Client: The target is UDP-N-acetyl-D-mannosamine dehydrogenase from Methanosarcinales, possibly just one domain of it. The site is an exposed strand flanked by helices, and the binder is a 70-residue miniprotein.

Target sequence: MILESTVYPGVTEEIVKPILEESGLRCGKDFKVAYSPERINPGDYVHALQSITKIVSGMDEETTDIVSKLYERITTVYTAKDIRTAEAAKVIENIQRDLNIALMNELSIIFEKMGLNTGDVLDAASTKWNFHRYSPGLVGDGCAVSNE

Starting binder: GSSREVLRIKARLFRFGDYYIVDVDIEMVRERRDEPLDPEYAARIVFVFKDRAKAERLLAAVEEYARRLQ

Co-folded model of the target and the binder:
């Protein structure tokens, strides 16, 4: 189905496809669709206080406009060029987070061998305005970032 | 510990201007023994309809699918 190759991420497609098939409805004919990968991570109070921007993209310009206006009522909205761009943005965000957490995991091992406390080092480094803090944690399992 | 993926789906139908919206919130949560975990995947899929009856058909299909997950 063309919808599955251009509109949804692989996991979302596997979930939504059976539902669409059971309903008998056709994308582009009976409905239009938009996608938003952006969510507030539990425990990330800094970004919750700053109103996390929601990435939105619909299958066409009209759908994107409708859904953007819907969600602009509650948050800042960024409209991606198309759904595949929005999906790729989410992938890059996850990769960047996973790489940074993996780096912190390696550094924590090094710091332990040096007799240093990783938390103390991170606290000191975090006093610089351009330091984006990541903590050691689970990676590649889709796990949440531990913010303390 | 062992973990497994738990799929949670929540849907709402409401009117927005001349359109009927079926708003589907999908969460994929890994559960470990003794505790639920934060969602590892979360997405919002918005279905935009001009026809309320068709929107109601989609909502019913989503709710039935969600019911079978339990």
């Amino acid at each position: 189905m063309i919808l599955e190759s251009t509109v949804y991420p692989g996991v979302t497609e596997e979930i939504v496809k059976p539902i669409l098939e059971e309903s008998g409805l056709r994308c582009g004919k009976d409905f239009k669709v938009a996608y938003s990968p952006e969510r507030i991570n539990p425990g990330d109070y800094v970004h919750a206080l700053q109103s996390i921007t929601k990435i939105v993209s619909g299958m066409d310009e009209e759908t994107t406009d409708i859904v953007s206006k819907l969600y602009e009522r509650i948050t800042t909205v960024y409209t991606a060029k198309d759904i595949r761009t929005a999906e790729a943005a989410k992938v890059i965000e996850n990769i960047q987070r996973d790489l940074n957490i993996a780096l912190m995991n390696e550094l924590s091992i090094i710091f332990e061998k040096m007799g240093l406390n990783t938390g103390d080092v991170l606290d000191a480094a975090s006093t610089k305005w351009n330091f984006h803090r990541y903590s050691p944690g689970l990676v590649g399992d889709g796990c949440a970032v531990s913010n303390e | 510990g062992s973990s497994r993926e738990v799929l949670r789906i929540k849907a709402r139908l409401f009117r927005f201007g001349d359109y009927y919206i079926v708003d589907v919130d999908i969460e994929m949560v890994r559960e470990r023994r003794d505790e639920p975990l934060d969602p590892e995947y979360a997405a919002r899929i918005v279905f935009v309809f001009k026809d309320r009856a068709k929107a109601e058909r989609l909502l019913a299909a989503v709710e039935e699918y969600a019911r079978r997950l339990q």

How do they fit together?

Consultant: The structures and binding effects here are all computed, with no experimental measurement behind them. The binder's third strand pairs with the target's strand through backbone hydrogen bonds to Lys32, Ala34 and Ser36. Its helix lies by target Ile19, Ser23 and Leu25, while its first two strands reach target Ile66 and Leu70.

Client: The opening round is Asp38→Ile, at a binder loop residue that grazes target Pro42. Is the binder improved?

Consultant: It appears not; predicted binding is about the same. Isoleucine only brushes target Val145, probably too lightly for its hydrophobic surface to count.

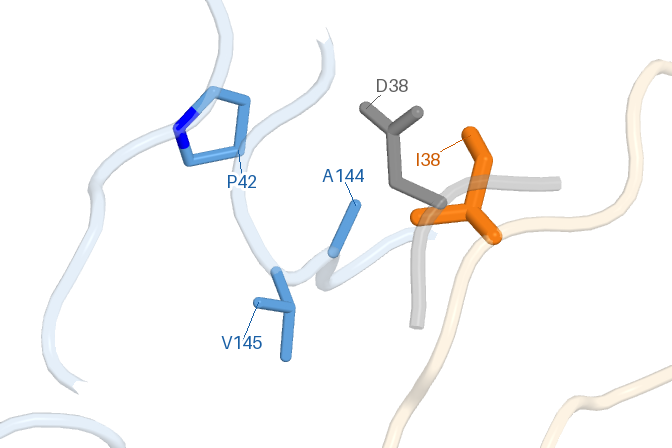
Asp38→Ile near target Pro42, Ala144 and Val145, with the old side chain gray, the new one orange and target residues blue. Here and below, any dashes link polar atoms that lie close in one sampled model; a bond that most other predictions lack is treated as absent in the text.

Client: Binder Arg30, on the second strand, skims target Asp141, and Arg32, in the following loop, skims target Leu138 and Asp141. Would you expect Arg30→Lys with Arg32→Glu to loosen the hold?

Consultant: No, the modelled hold is essentially unchanged. Neither new residue keeps a steady contact, and tolerance of a charge reversal suggests this edge contributes little.

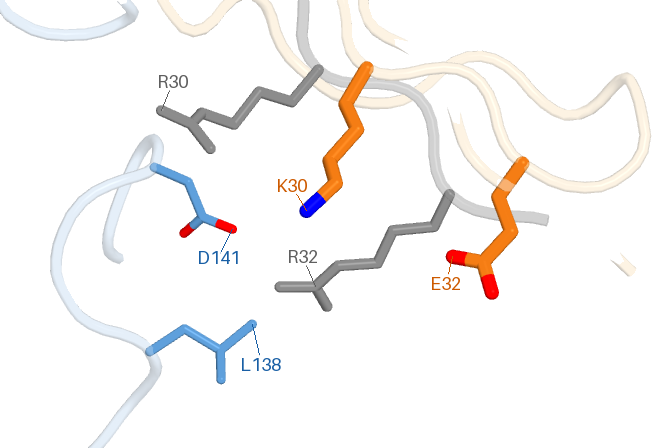
Arg30→Lys and Arg32→Glu beside target Leu138 and Asp141.

Client: Binder Arg44, on the pairing strand, bonds to the backbone of target Ser36, rests against target Tyr71 and sits near target Lys54. Should Arg44→Asn bind worse than the current lead?

Consultant: No, it should bind better, and it becomes the current lead. Asparagine keeps the backbone bond and forms hydrogen bonds to target Lys54 and Tyr71. The likely benefit is that a neutral side chain ends the repulsion between two positive charges.

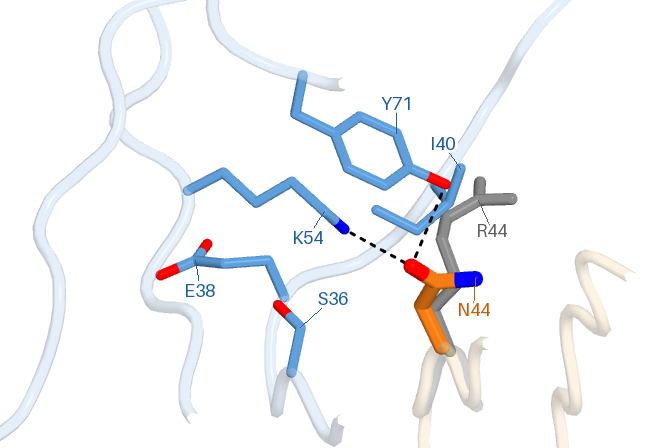
Arg44→Asn among target Ser36, Lys54 and Tyr71.

Client: Binder Tyr19, on the second strand, hydrogen-bonds to target Glu62 and leans on Ile66. Binder Val46 pairs with target Ala34 and touches Val67. Do Tyr19→Asn and Val46→Phe improve affinity?

Consultant: No, predicted affinity is steady. Phenylalanine adds packing with target Ala34 and Tyr71, but asparagine loses the Glu62 bond. The pose also shifts, and binder Asn44 loses its bond to target Lys54, so gains and losses may cancel.

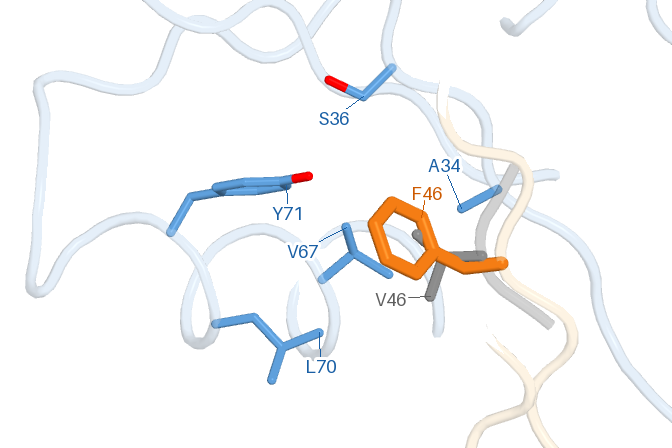
Val46→Phe beside target Ala34, Val67 and Tyr71.

Client: Binder Ile9, on the first strand, only just reaches target Ile15. Is the binder improved by Ile9→Trp?

Consultant: It appears not; the prediction hardly moves. The large ring settles against target Ile15 and Ile19, but binder Leu7 loses Ile15 and binder Tyr41 loses a hydrogen bond to target Thr12. That looks like an even trade.

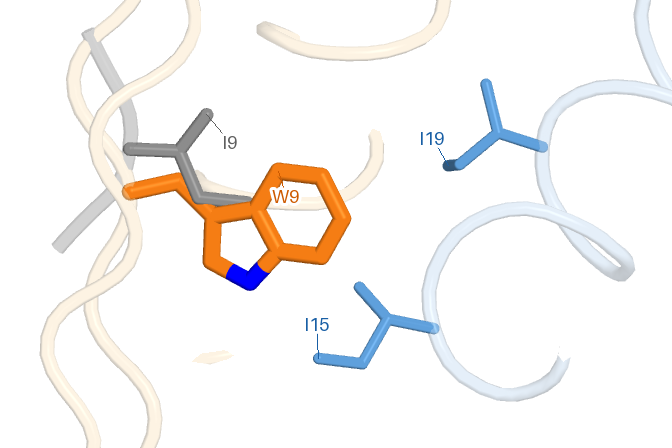
Ile9→Trp beside target Ile15 and Ile19.

Client: This round tries Asp38→Ile on the current lead, where the aspartate has no steady target contact. Would you expect a looser hold?

Consultant: No, the computed hold stays about the same. Isoleucine finds no partner either, presumably because this loop position lies outside the interface.

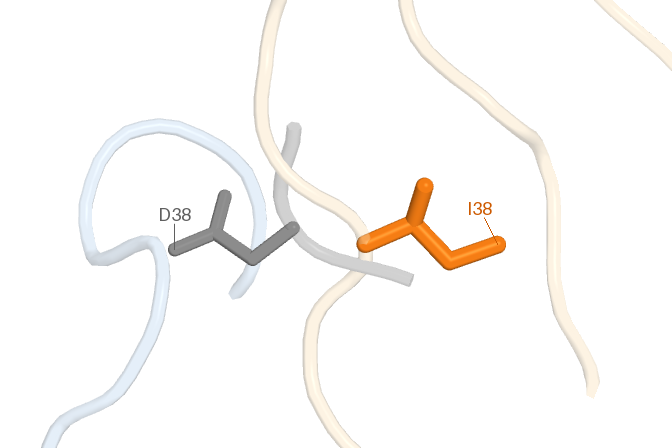
Asp38→Ile, with the old binder laid onto the new pose and no target residue close enough to draw.

Client: Binder Glu35, in a loop, grazes target Leu138, and binder Phe47, on the pairing strand, lies against target Phe31 and Val33. Should Glu35→Thr with Phe47→His bind worse?

Consultant: No, it should bind about as well as the current lead. Threonine makes no lasting contact. Histidine keeps both packing partners and hydrogen-bonds to target Tyr8, so one ring seems able to stand in for the other.

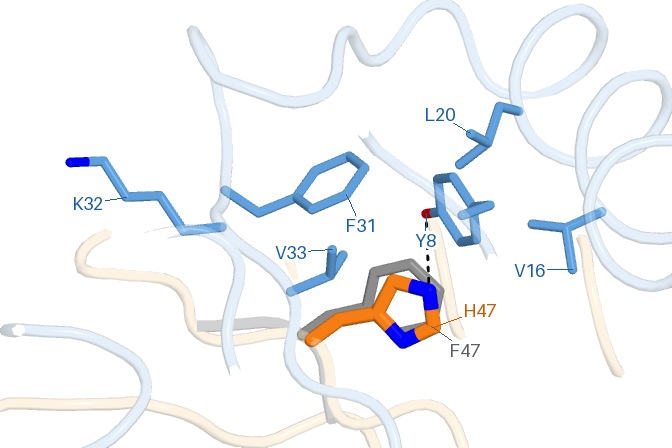
Phe47→His near target Tyr8, Phe31 and Val33.

Client: Binder Tyr19 still meets target Glu62 and Ile66. On the binder's helix, Lys54 touches target Leu25 and forms a salt bridge with Asp30. Do Tyr19→Arg and Lys54→Asn improve affinity?

Consultant: No, expected affinity holds level. Arginine bridges to target Glu62 and keeps Ile66, while asparagine keeps Leu25 but loses Asp30. One salt bridge may simply make up for the other.

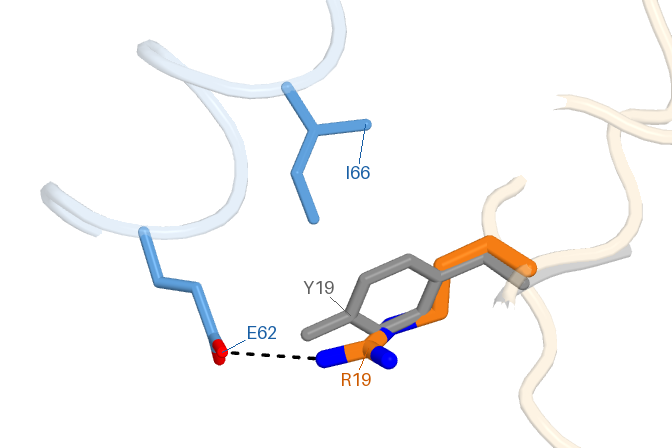
Tyr19→Arg beside target Glu62 and Ile66.

Client: Binder Phe16, on the first strand, contacts target Ile66, Lys69, Leu70 and Arg73. Binder Phe49, on the pairing strand, contacts target Leu25, Asp30 and Phe31. Is the binder improved by Phe16→Tyr with Phe49→Tyr?

Consultant: It appears not; predicted binding is far worse. The tyrosine at 16 loses target Ile66 and Lys69, and both the tyrosine at 49 and binder Lys54 lose target Leu25. A hydroxyl can be costly in a snug hydrophobic spot, though this pair cannot show which replacement is responsible.

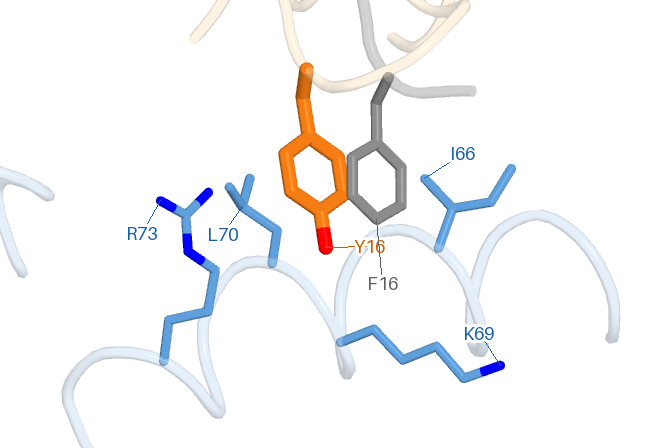
Phe16→Tyr with target Ile66, Lys69, Leu70 and Arg73.

Client: Next, Phe16→Tyr comes with Phe14→Leu, at a nearby binder residue resting on target Leu70. Would you expect them to loosen the hold?

Consultant: No, the predicted hold is much the same. Leucine only grazes target Leu70, but the tyrosine keeps all the old ring's partners. Tyrosine can evidently fit at 16, so the previous loss probably stems from position 49 or from that particular combination.

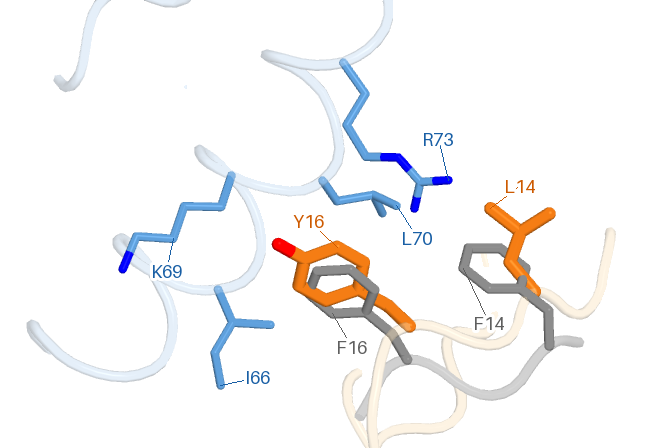
Phe14→Leu and Phe16→Tyr against target Ile66, Lys69, Leu70 and Arg73.

Client: Now Ile9→Trp is combined with Phe47→Ala. The binder's isoleucine skims target Ile15, and its phenylalanine covers target Phe31 and Val33. Should this variant bind worse?

Consultant: No, it should bind better, and both replacements join Asn44 in the current lead. Alanine keeps target Phe31, while tryptophan now lies against target Val16 and Ile19. Binder Ile26 moves from target Ile15 to Val16, and binder Ala43 meets target Tyr35. Since tryptophan alone makes little difference, I infer that the small residue at 47 gives it room to settle. Alanine is not tested alone.

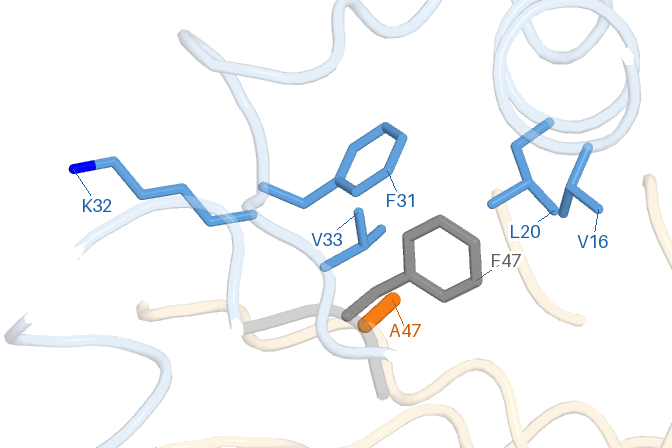
Phe47→Ala near target Val16, Phe31 and Val33.

Client: Binder Asn44 bonds to target Ser36 and Lys54, and binder Phe49 covers target Leu25, Asp30 and Phe31. Do Asn44→Thr and Phe49→Gly improve affinity?

Consultant: No, predicted affinity drops. Threonine keeps only the backbone bond, and glycine scarcely reaches target Asp30. Losing a whole ring from the hydrophobic patch is a plausible cause, especially as glycine also tends to destabilize strands, but the two effects are not separated.

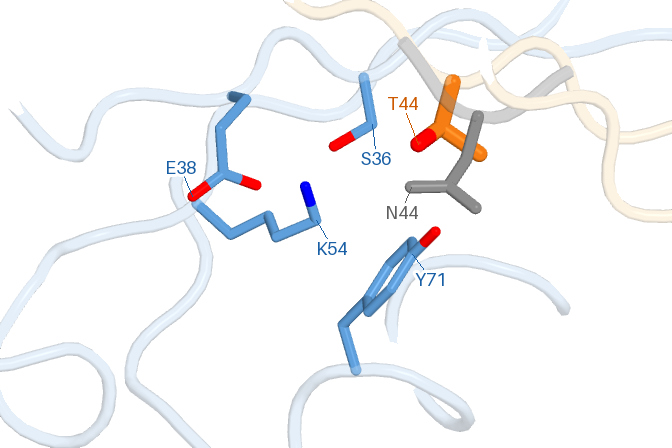
Asn44→Thr near target Ser36, Lys54 and Tyr71.

Client: Binder Trp9 sits against target Val16 and Ile19, and binder Ala43, on the pairing strand, against target Tyr35. Is the binder improved by Trp9→Val with Ala43→His?

Consultant: It appears not; modelled binding worsens. Valine makes no steady contact. Histidine touches target Val11 and Tyr35, but neighboring binder Ala42 loses its backbone bond to target Glu38. Lost packing at 9, crowding at 43 or both could be responsible.

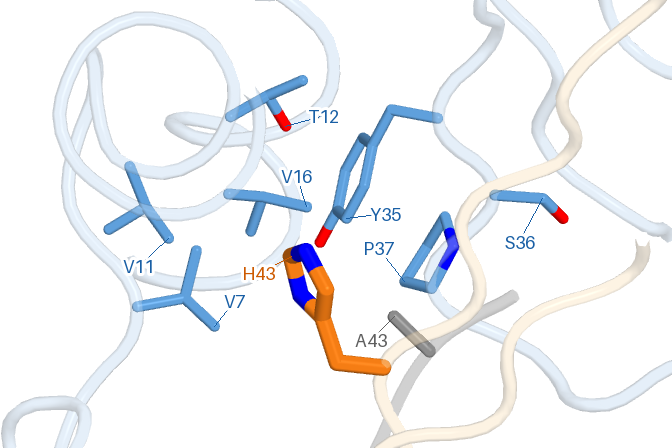
Ala43→His among target Val11, Tyr35 and Ser36.

Client: Binder Glu5, on the first strand, brushes target Glu4 and Ser5, and binder Ala47 touches target Phe31. Would you expect Glu5→Leu with Ala47→Phe to loosen the hold?

Consultant: Yes, it is predicted to loosen. Leucine has no steady partner. Phenylalanine contacts target Val16, Phe31 and Val33, but the pose shifts and binder Trp9 and Ile26 both lose Val16. This fits two large rings competing for one space, although the replacement at 5 may contribute.

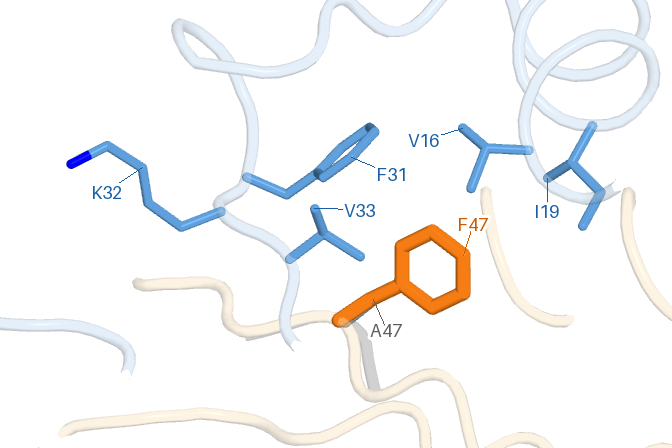
Ala47→Phe beside target Val16, Phe31 and Val33.

Client: Binder Asn44 bonds to target Ser36 and Lys54, while binder Val46 pairs with target Ala34 and touches Val67 and Tyr71. Should Asn44→His with Val46→Ile bind worse?

Consultant: No, it should roughly match the current lead. Histidine loses the bond to target Lys54, but both backbone bonds survive. Isoleucine keeps valine's partners, as suits a similar branched, strand-friendly residue.

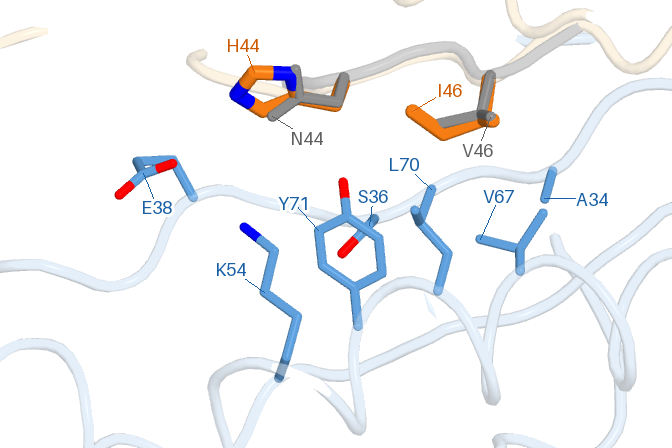
Asn44→His and Val46→Ile near target Ala34, Ser36, Lys54, Val67 and Tyr71.

Client: Arg57, on the binder's helix, hydrogen-bonds to the backbone of target Ser23 and lies along Leu25. Does Arg57→Tyr improve affinity?

Consultant: No, computed affinity is steady. Tyrosine keeps both interactions and adds packing with target Ser23. The position seems to work without a charge when the side chain offers reach and a hydrogen-bond donor.

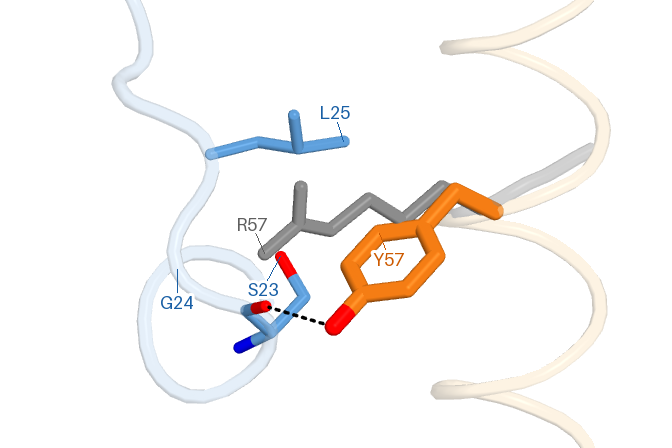
Arg57→Tyr beside target Ser23, Gly24 and Leu25.

Client: In the current lead, binder Asp38 grazes target Asp141 and Cys143. Is the binder improved by Asp38→Asn?

Consultant: It appears not; predicted binding is about the same. Asparagine merely brushes target Pro42, and any repulsion relieved near target Asp141 is probably too weak to matter.

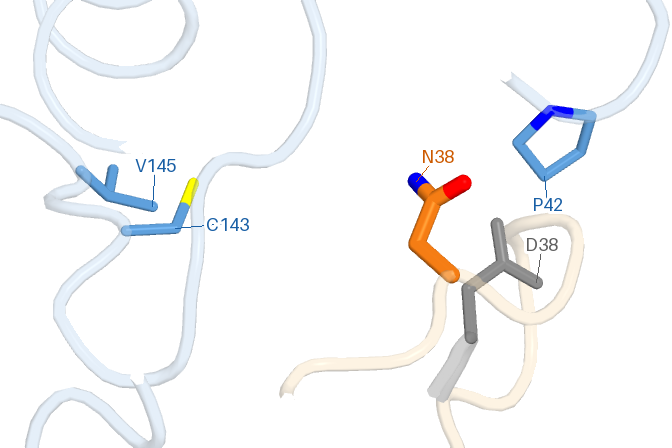
Asp38→Asn near target Pro42, Cys143 and Val145.

Client: Binder Asp38 has those same light contacts, and binder Tyr41, on the pairing strand, rests on target Val7 and Val11. Would you expect Asp38→Glu with Tyr41→Asp to loosen the hold?

Consultant: No, the modelled hold is about unchanged. Glutamate finds no steady partner, while the aspartate at 41 gives up the valines for a salt bridge with target Lys90, perhaps an equal exchange.

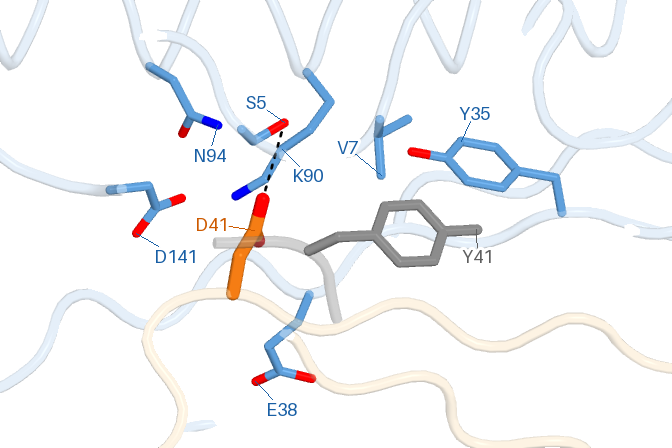
Tyr41→Asp near target Val7, Tyr35 and Lys90.

Client: Should Asn44→His on its own bind worse, given that the binder's asparagine bonds to target Ser36 and Lys54?

Consultant: No, it should bind about as well as the current lead. The backbone bond stays and the bond to target Lys54 goes, so that side-chain bond looks dispensable. Histidine is usually mostly uncharged, supporting the idea that the earlier gain comes from removing arginine's charge.

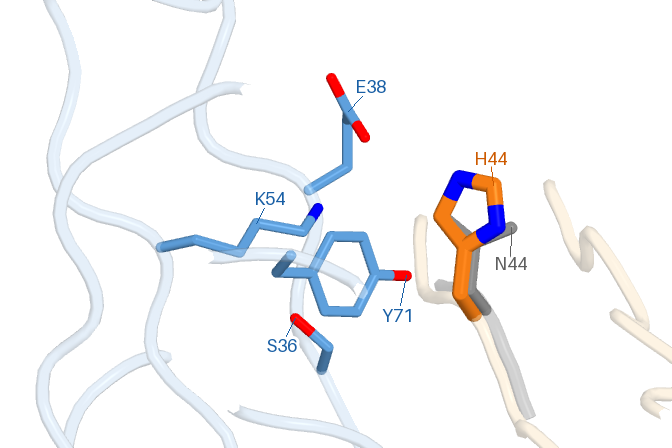
Asn44→His near target Ser36, Lys54 and Tyr71.

Client: Which design comes out best overall?

Consultant: The one carrying Arg44→Asn, Ile9→Trp and Phe47→Ala. It is predicted to bind far better than the start, with a confidently modelled interface.

Final binder: GSSREVLRWKARLFRFGDYYIVDVDIEMVRERRDEPLDPEYAANIVAVFKDRAKAERLLAAVEEYARRLQ

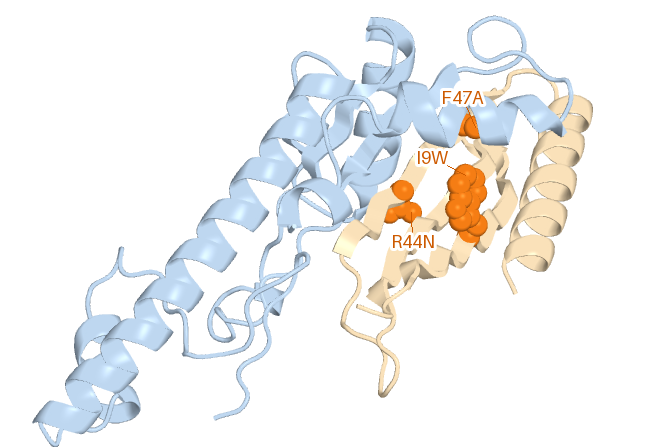
The whole final complex, with the target pale blue, the binder pale orange and side chains that differ from the start as orange spheres.

Client: What does this target want from a binder?

Consultant: The predictions favor a paired strand, with binder positions 42, 44, 46 and 48 bonded to the backbone of target Glu38, Ser36, Ala34 and Lys32. Position 44 does best with an uncharged polar side chain beside target Lys54, and 46 accepts hydrophobic residues facing target Val67 and Tyr71.

They also favor tryptophan at binder position 9, against target Val16 and Ile19, together with alanine at 47. Phenylalanine at 49 appears worth keeping over target Leu25 and Phe31, as does an aromatic ring at 16 against target Ile66 and Leu70. Binder positions 19, 41 and 57 tolerate alternatives, and the replacements at 30, 32, 35 and 38 offer little.

The predictions argue against a positive charge at 44. On the evidence of paired replacements only, they also discourage large rings at both 9 and 47, tyrosine or glycine at 49, and shrinking 9 while enlarging 43.